The target was glycerol dehydratase from Eubacteriales Family XIII Incertae Sedis, possibly a single domain of the enzyme.

Target sequence: MLISEGSKPAIMIHVNEKFGGENILDQICHGIEEEGIPYEVKVVNGRDHIAMAYEACQTSRLGVGIGITEGYIALHYEKLEAESPLFCISTHEDMEKIRSMGTNGARLVKRMPFKNLRE

Starting nanobody, numbered sequentially along the chain: QVQLQESGGGLVQAGGSLRLSCTASGRTSRIYEVGWFRQAPGKDREFVAAINFIIDYTDNAGSVKGRFTISRDNAKNTVYLQMNSLKPEDTAVYYCAAASTGVSSSPNAYDYWGQGTQVTVSS

All structures and binding outcomes described here were computed, not measured.

The first design, Tyr57Pro + Ser105Ile, was predicted to bind much worse than the starting nanobody, which served as the template. Binder Tyr57 in CDR2 had packed against target Pro113, while Ser105 in CDR3 had only grazed target Cys88. The design yielded no reliable pose, so its contacts could not be compared. Proline removes an aromatic ring and restricts the backbone, either of which might have unsettled CDR2, but the two replacements were not separated.

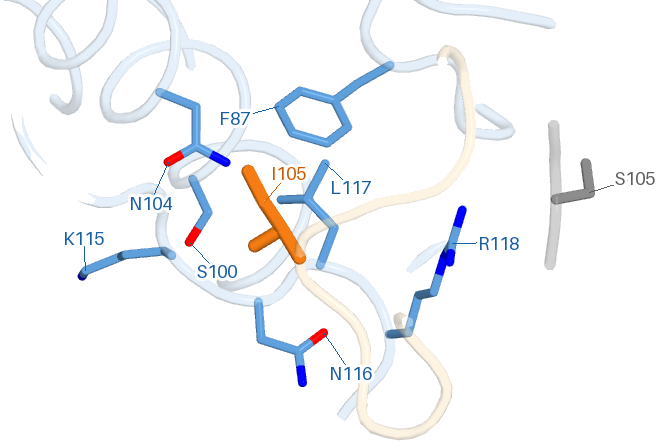
Ser105Ile laid onto the template's pose near target Phe87, Asn116 and Leu117, with the old side chain in gray, the new one in orange and target residues in blue. Here and below, any dashes link polar atoms that lie close in one sampled model; the text counts only contacts that most of the models share.

Predicted affinity decreased with Tyr32Lys + Ile54Val + Pro107Leu. In CDR1, Tyr32 had rested on target Leu86 and Phe87; the lysine lost Phe87, lay along Leu80, Ser84, Pro85 and Leu86, and hydrogen-bonded to Ser84. Binder Val54 kept target Tyr77 and added Leu86, while position 107 stayed peripheral. The pose shifted, costing binder Arg30 its hydrogen bond to Ser84 and binder Thr101 its packing on Ser84 and Leu86. The new contacts apparently did not compensate for those displaced.

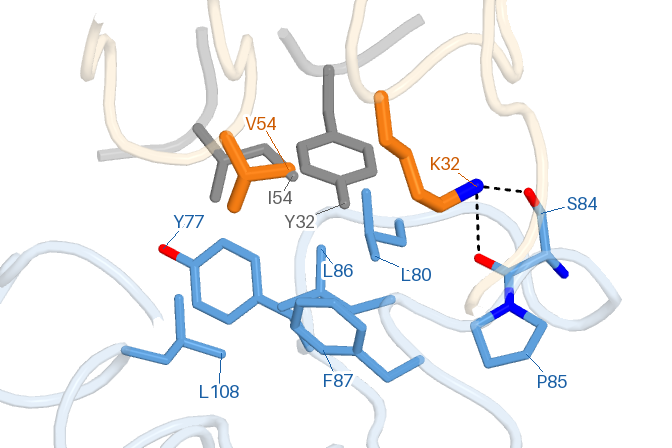
Tyr32Lys and Ile54Val with target Tyr77, Leu80, Ser84, Leu86 and Phe87.

Ile55Thr + Tyr57Val + Ser104Val was also expected to reduce affinity. Binder Ile55 had packed on target Arg111, Met112 and Phe114, whereas the smaller, more polar threonine reached only Arg111, with an added backbone hydrogen bond. Val57 met target Arg111 and Pro113, and position 104 remained marginal. Although binder Tyr32 gained Phe114 and binder Asp59 gained Pro113, the loss of hydrophobic coverage at position 55 was a plausible cause.

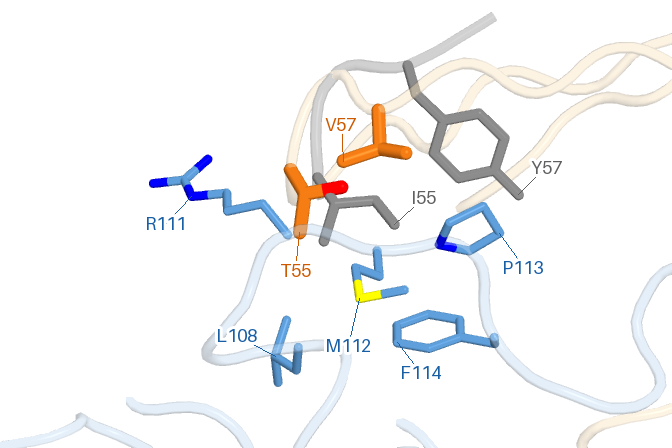
Ile55Thr and Tyr57Val beside target Arg111, Met112, Pro113 and Phe114.

With Ile55Glu + Ser104Phe + Asp111Phe, computed binding went down sharply, and the complex could not be modelled with confidence. In the template, binder Ser104 had only brushed target Cys88, and binder Asp111 had no persistent contact. Ile55 was thus the only established contact replaced. A carboxylate would be poorly suited to its site beside target Met112 and Phe114, even with Arg111 nearby, though the two phenylalanines may have contributed.

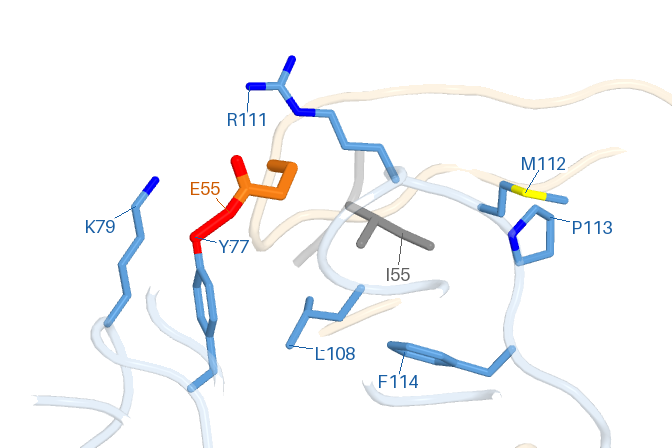
Ile55Glu near target Leu108, Arg111, Met112 and Phe114.

Ser105Tyr + Asn108Gly was predicted to bind better and became the template. Where the serine had scarcely reached target Cys88, the tyrosine packed on both Cys88 and Ile89, extending CDR3's coverage of that strand. Binder Asn108 had been in slight contact with target Arg118, and the glycine lay loosely along Asn116, Leu117 and Arg118. The gain could have come from aromatic packing, from the backbone freedom of glycine, or from both.

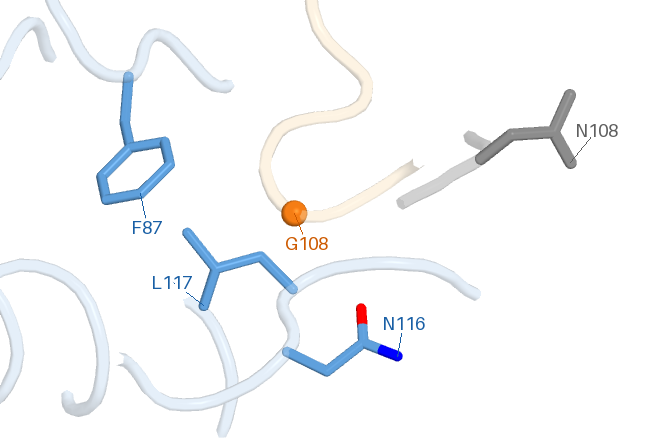
Asn108Gly, with the old binder laid onto the new pose, near target Phe87, Asn116 and Leu117.

Ile55Lys + Tyr57Asn caused a large decrease in predicted affinity. In the new template, binder Ile55 packed on target Leu108 as well as Arg111, Met112 and Phe114, and Tyr57 still lay on Pro113. No dependable pose emerged for the design. Both replacements put polar groups on a largely nonpolar patch, and the lysine may also have been repelled by target Arg111.

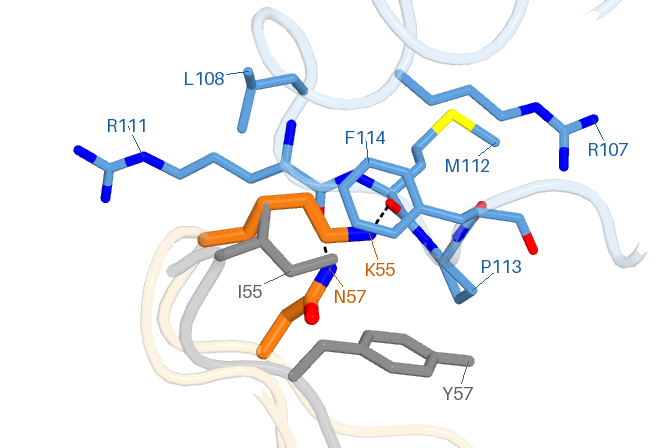
Ile55Lys and Tyr57Asn with target Leu108, Arg111, Met112, Pro113 and Phe114.

Computed binding went down for Asn52Leu + Tyr57Val + Pro107His. Binder Leu52 made firmer contact with target Phe114 than the asparagine had, Val57 met Arg111 and Pro113, and binder Asp59 gained Pro113. In CDR3, however, Pro107 had packed on target Phe87, Ile89 and Leu117 and shared a backbone hydrogen bond with Leu117; histidine retained only Phe87 and Ile89. The backbone bond from binder Gly102 to target Pro85 also disappeared, as did Arg30's packing on target Ser84. The rigid proline may have helped hold CDR3 in register.

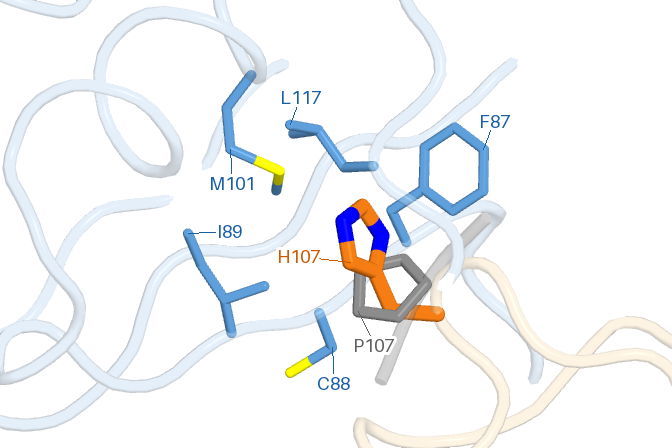
Pro107His beside target Phe87, Cys88, Ile89 and Leu117.

Tyr32Asn + Ile55Leu + Tyr105Ile was predicted to bind far worse, and its placement on the target was uncertain. It removed two aromatic contacts, Tyr32 on target Leu86 and Tyr105 on target Cys88 and Ile89. Leucine preserved the hydrophobicity of position 55 but changed its branching. With three contact residues altered and no pose to inspect, the effect could not be assigned to any one.

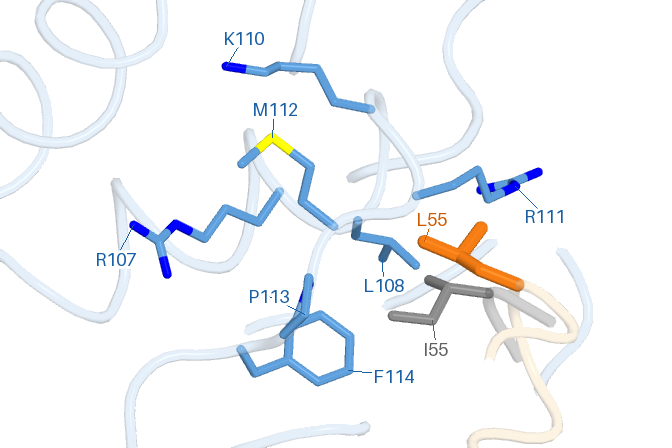
Ile55Leu laid onto the template's pose among target Leu108, Arg111, Met112 and Phe114.

Thr101Met + Gly108Asn was expected to reduce affinity. Binder Thr101 had fitted against target Leu80, Ser84 and Leu86, and the longer methionine kept only the leucines. The restored Asn108 skimmed target Asn116 alone. Binder Arg30 lost its salt bridge to target Glu81 and its packing on Ser84, and the Gly102 backbone bond to target Pro85 was lost. This suggested that a long side chain at 101 disturbed its neighbors, although removing the glycine could also have mattered.

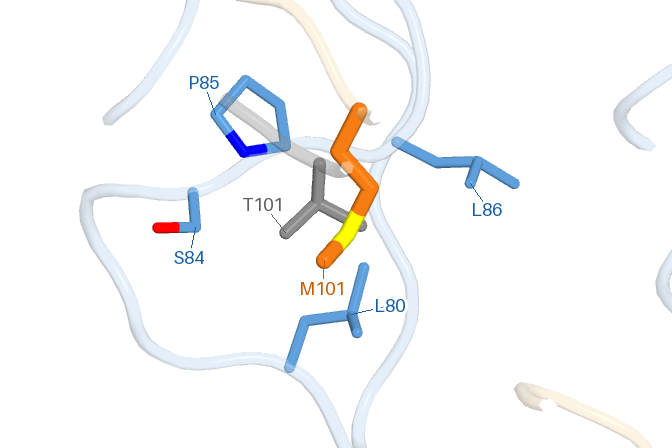
Thr101Met with target Leu80, Ser84, Pro85 and Leu86.

Predicted affinity decreased steeply with Tyr57Met + Ala109Tyr. Methionine preserved the contact of position 57 with target Pro113. Binder Ala109 had packed on target Arg118, whereas the much larger tyrosine lay on Phe87, and binder Ile55 lost target Phe114. These modest changes did not readily explain so large an effect.

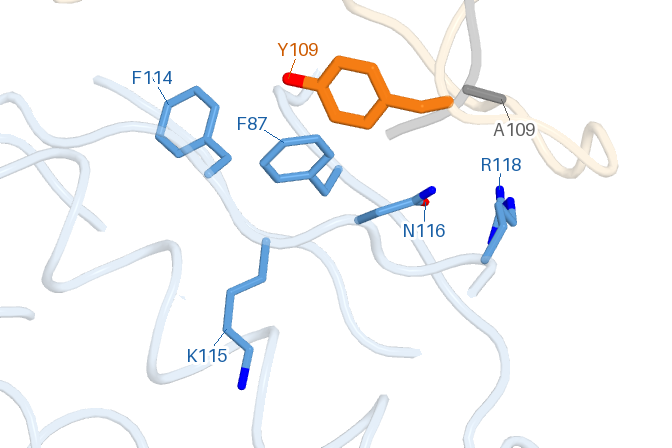
Ala109Tyr near target Phe87, Phe114, Asn116 and Arg118.

Arg30Gly + Tyr32Phe left computed binding essentially unchanged, and the template was retained. Glycine gave up the arginine's salt bridge to target Glu81 and its hydrogen bond and packing with Ser84. Phe32, however, spread over target Leu86, Phe87, Phe114 and Leu117, where the tyrosine had packed only on Leu86. Binder Tyr110 gained Leu117, while Ile55 lost Phe114. Either the polar contacts of Arg30 contributed little, or the broader hydrophobic packing offset their loss.

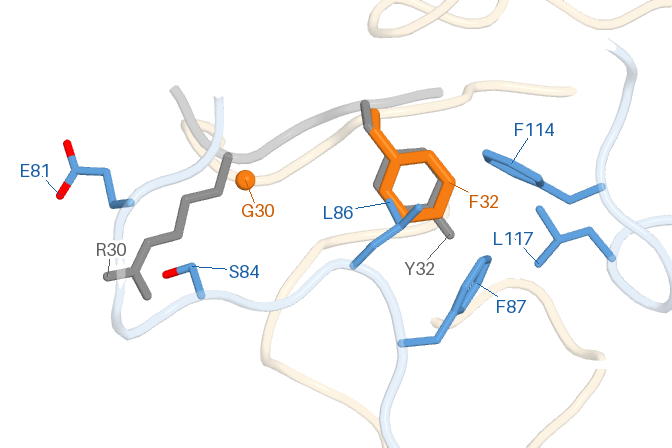
Arg30Gly and Tyr32Phe with target Glu81, Ser84, Leu86, Phe87, Phe114 and Leu117.

The design carrying Tyr105Phe + Gly108Ser was predicted to bind worse. The ring at binder position 105 moved from target Cys88 and Ile89 to Phe87, Ile89 and Leu117. Ser108 packed on target Arg118, and binder Ile55 again lost Phe114. Both designs that put a side chain back at 108 had lower predicted affinity, consistent with a preference for glycine, but each also contained another replacement.

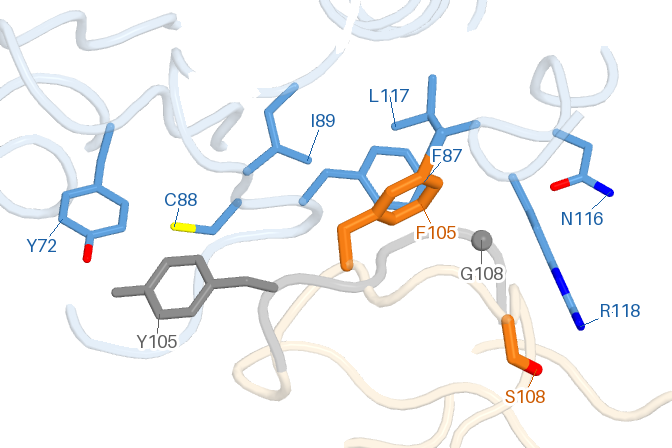
Tyr105Phe and Gly108Ser near target Phe87, Cys88, Ile89, Leu117 and Arg118.

Ile54Leu + Ile55Val was expected to reduce affinity greatly, despite its conservative chemistry. Binder Leu54 kept target Tyr77 and added Leu86. Val55, one carbon smaller than isoleucine, held target Leu108 and Arg111 but no longer reached Met112 or Phe114. Threonine had lacked the same two contacts, which suggested that this site needed the reach of isoleucine as well as its hydrophobicity.

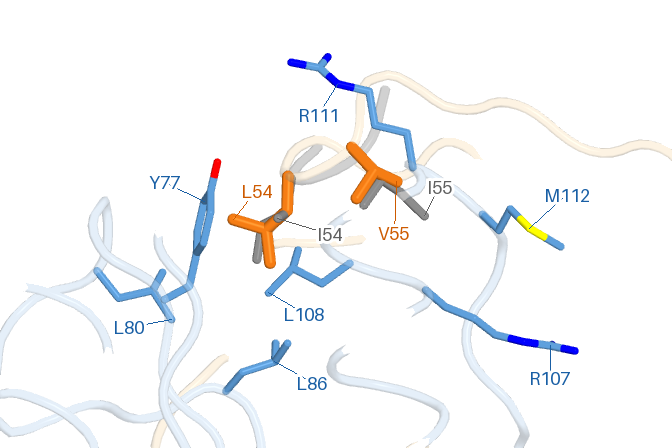
Ile54Leu and Ile55Val with target Tyr77, Leu86, Leu108, Arg111 and Met112.

Computed binding went up with Thr101Val + Tyr105Ser + Ala109Glu, which became the template while retaining Gly108. Valine, a nonpolar counterpart of threonine, kept the packing on target Leu80, Ser84 and Leu86. The restored Ser105 exchanged the tyrosine's packing for a hydrogen bond to the backbone of target Leu86 and a backbone-to-backbone bond with Cys88. Glu109 left target Arg118 and approached Lys97, making only slight contact. Binder Pro107 gained target Phe114, and Arg30 lost its packing on Ser84. Closer pairing with the target strand and a better match to the leucines were both plausible causes, and an aromatic residue at 105 was evidently dispensable.

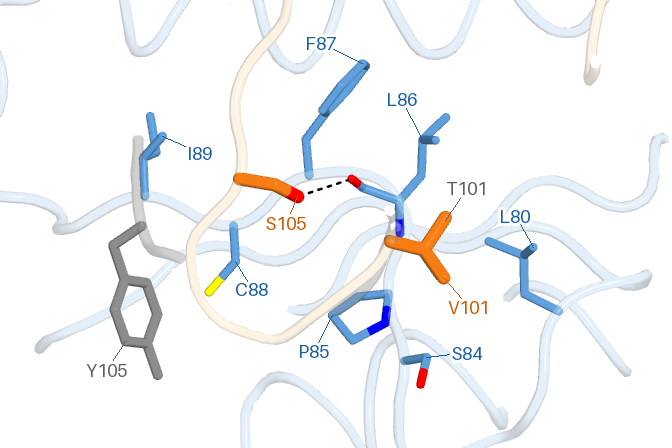
Thr101Val and Tyr105Ser along target Leu80, Ser84, Leu86, Phe87 and Cys88.

Predicted affinity increased with the single replacement Ser100Leu, and this design became the template. Neither serine nor leucine at this CDR3 position made a lasting contact with the target. Elsewhere, binder Pro107 gained target Lys115, and Ser105 lost its hydrogen bond to the backbone of target Leu86. The contacts offered no direct explanation; the leucine may have acted by stabilizing the loop's bound shape.

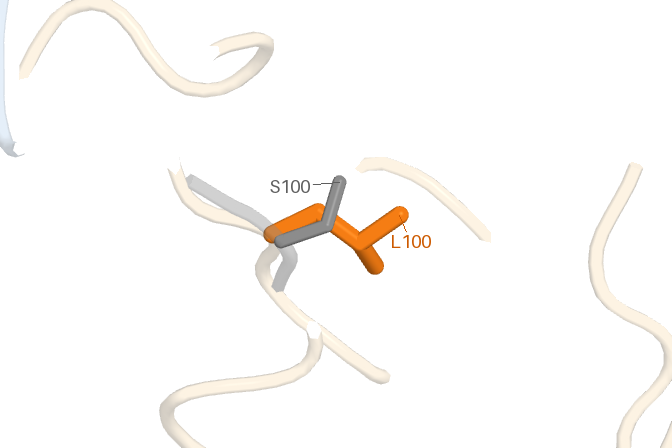
Ser100Leu in the binder, with no target residue close enough to be drawn.

Val101Arg alone was predicted to bind much worse. In the template, the valine packed on target Leu80 and Ser84. The arginine packed on Leu80 and Leu86, formed a salt bridge with Glu81 and hydrogen-bonded to the Ser84 backbone. Binder Val103 also gained target Ile50, and Ser105 recovered its bond to Leu86. The contacts therefore did not account for the decline. Together with the methionine design, the result suggested that this site preferred a short, branched residue, and arginine may also have incurred a cost for shedding water.

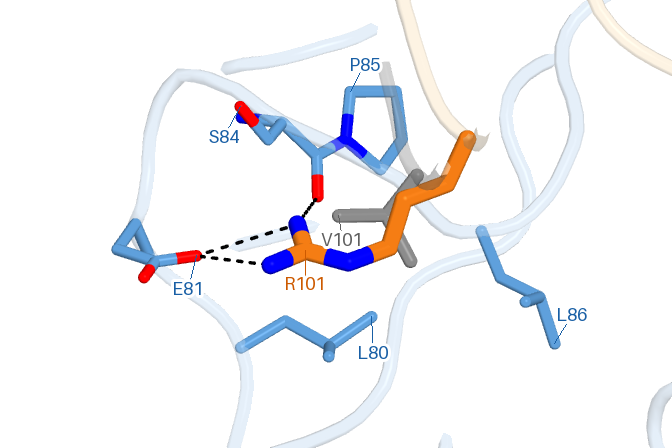
Val101Arg with target Leu80, Glu81, Ser84, Pro85 and Leu86.

For Ser105Lys, computed binding went down. The backbone hydrogen bond between binder position 105 and target Cys88 was lost, and the lysine made only glancing contact with Phe87, Cys88 and Ile89. Serine had supplied hydrogen bonding here and tyrosine had supplied packing, whereas lysine provided neither, probably because a flexible, charged side chain suited this nonpolar strand poorly.

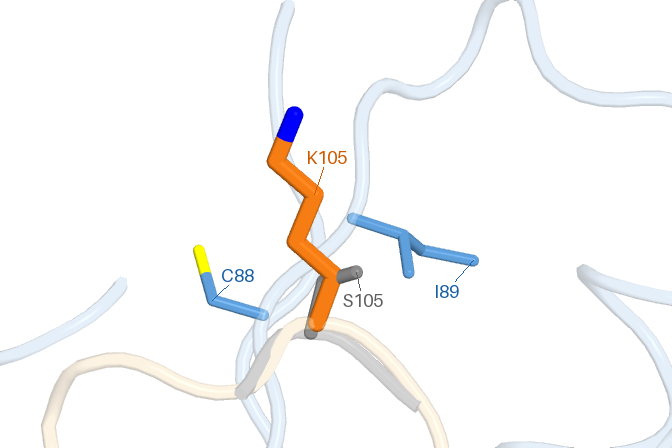
Ser105Lys beside target Cys88 and Ile89.

Ser106Val + Pro107Thr produced a large decrease in predicted affinity. Binder Val106 packed on target Ile89, which the serine had only skirted. Pro107, however, had packed on target Phe87, Phe114, Lys115 and Asn116, and the threonine gave up all of these for faint contact with Leu117 and Arg118. Losing the proline's packing and rigidity was the likelier cause, in line with the histidine design, although it was never replaced alone.

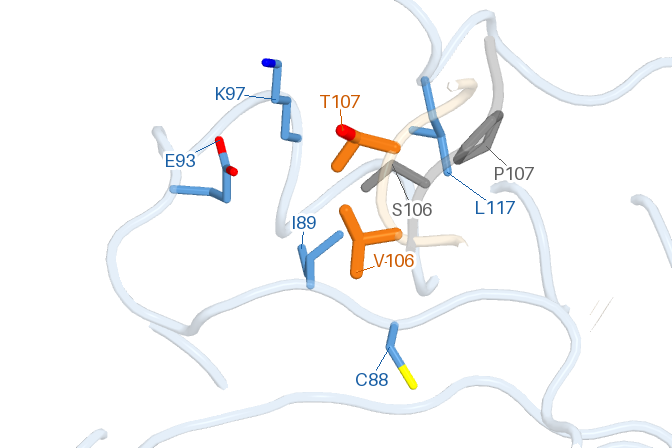
Ser106Val and Pro107Thr, with the old binder laid onto the new pose, near target Cys88, Ile89, Lys97 and Leu117.

The best design overall carried Ser100Leu + Thr101Val + Asn108Gly + Ala109Glu, with position 105 back at its original serine. It was predicted to bind far better than the starting nanobody, and its interface was modelled with confidence.

Final sequence: QVQLQESGGGLVQAGGSLRLSCTASGRTSRIYEVGWFRQAPGKDREFVAAINFIIDYTDNAGSVKGRFTISRDNAKNTVYLQMNSLKPEDTAVYYCAAALVGVSSSPGEYDYWGQGTQVTVSS

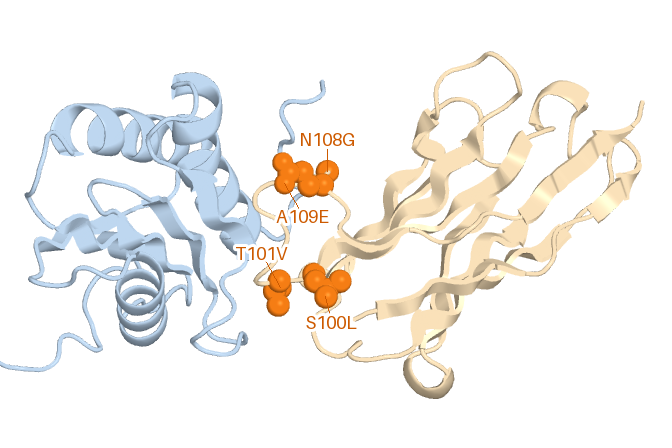
The whole final complex, with the target in pale blue, the binder in pale orange and the side chains that differ from the start as orange spheres.

The predictions favored a binder that covered two largely hydrophobic stretches of the target. On the first, from Leu108 to Phe114, binder Ile55 packed on Leu108, Arg111, Met112 and Phe114, and Tyr57 lay on Pro113, with Ile54 on nearby Tyr77. Every design that altered these CDR2 residues was predicted to bind worse, though always with more than one replacement. On the second, from Leu80 to Ile89, the predictions favored an aromatic residue at binder position 32 over Leu86 and Phe87, a short branched residue at 101 against Leu80 and Ser84, and backbone hydrogen bonds from Gly102 to Pro85 and from Ser105 to Cys88. Binder Pro107 bridged the two stretches through Phe87 and Phe114.

At the margins, the predictions favored leucine at binder position 100, the only gain traced to a single replacement, and less certainly glycine at 108 and glutamate at 109. Binder Arg30 hydrogen-bonded to target Ser84 but appeared replaceable when accompanied by Phe32. The predictions argued against charged or smaller side chains at 55, long ones at 101, lysine at 105 and loss of the proline at 107. Added salt bridges or hydrogen bonds did not by themselves ensure higher predicted affinity.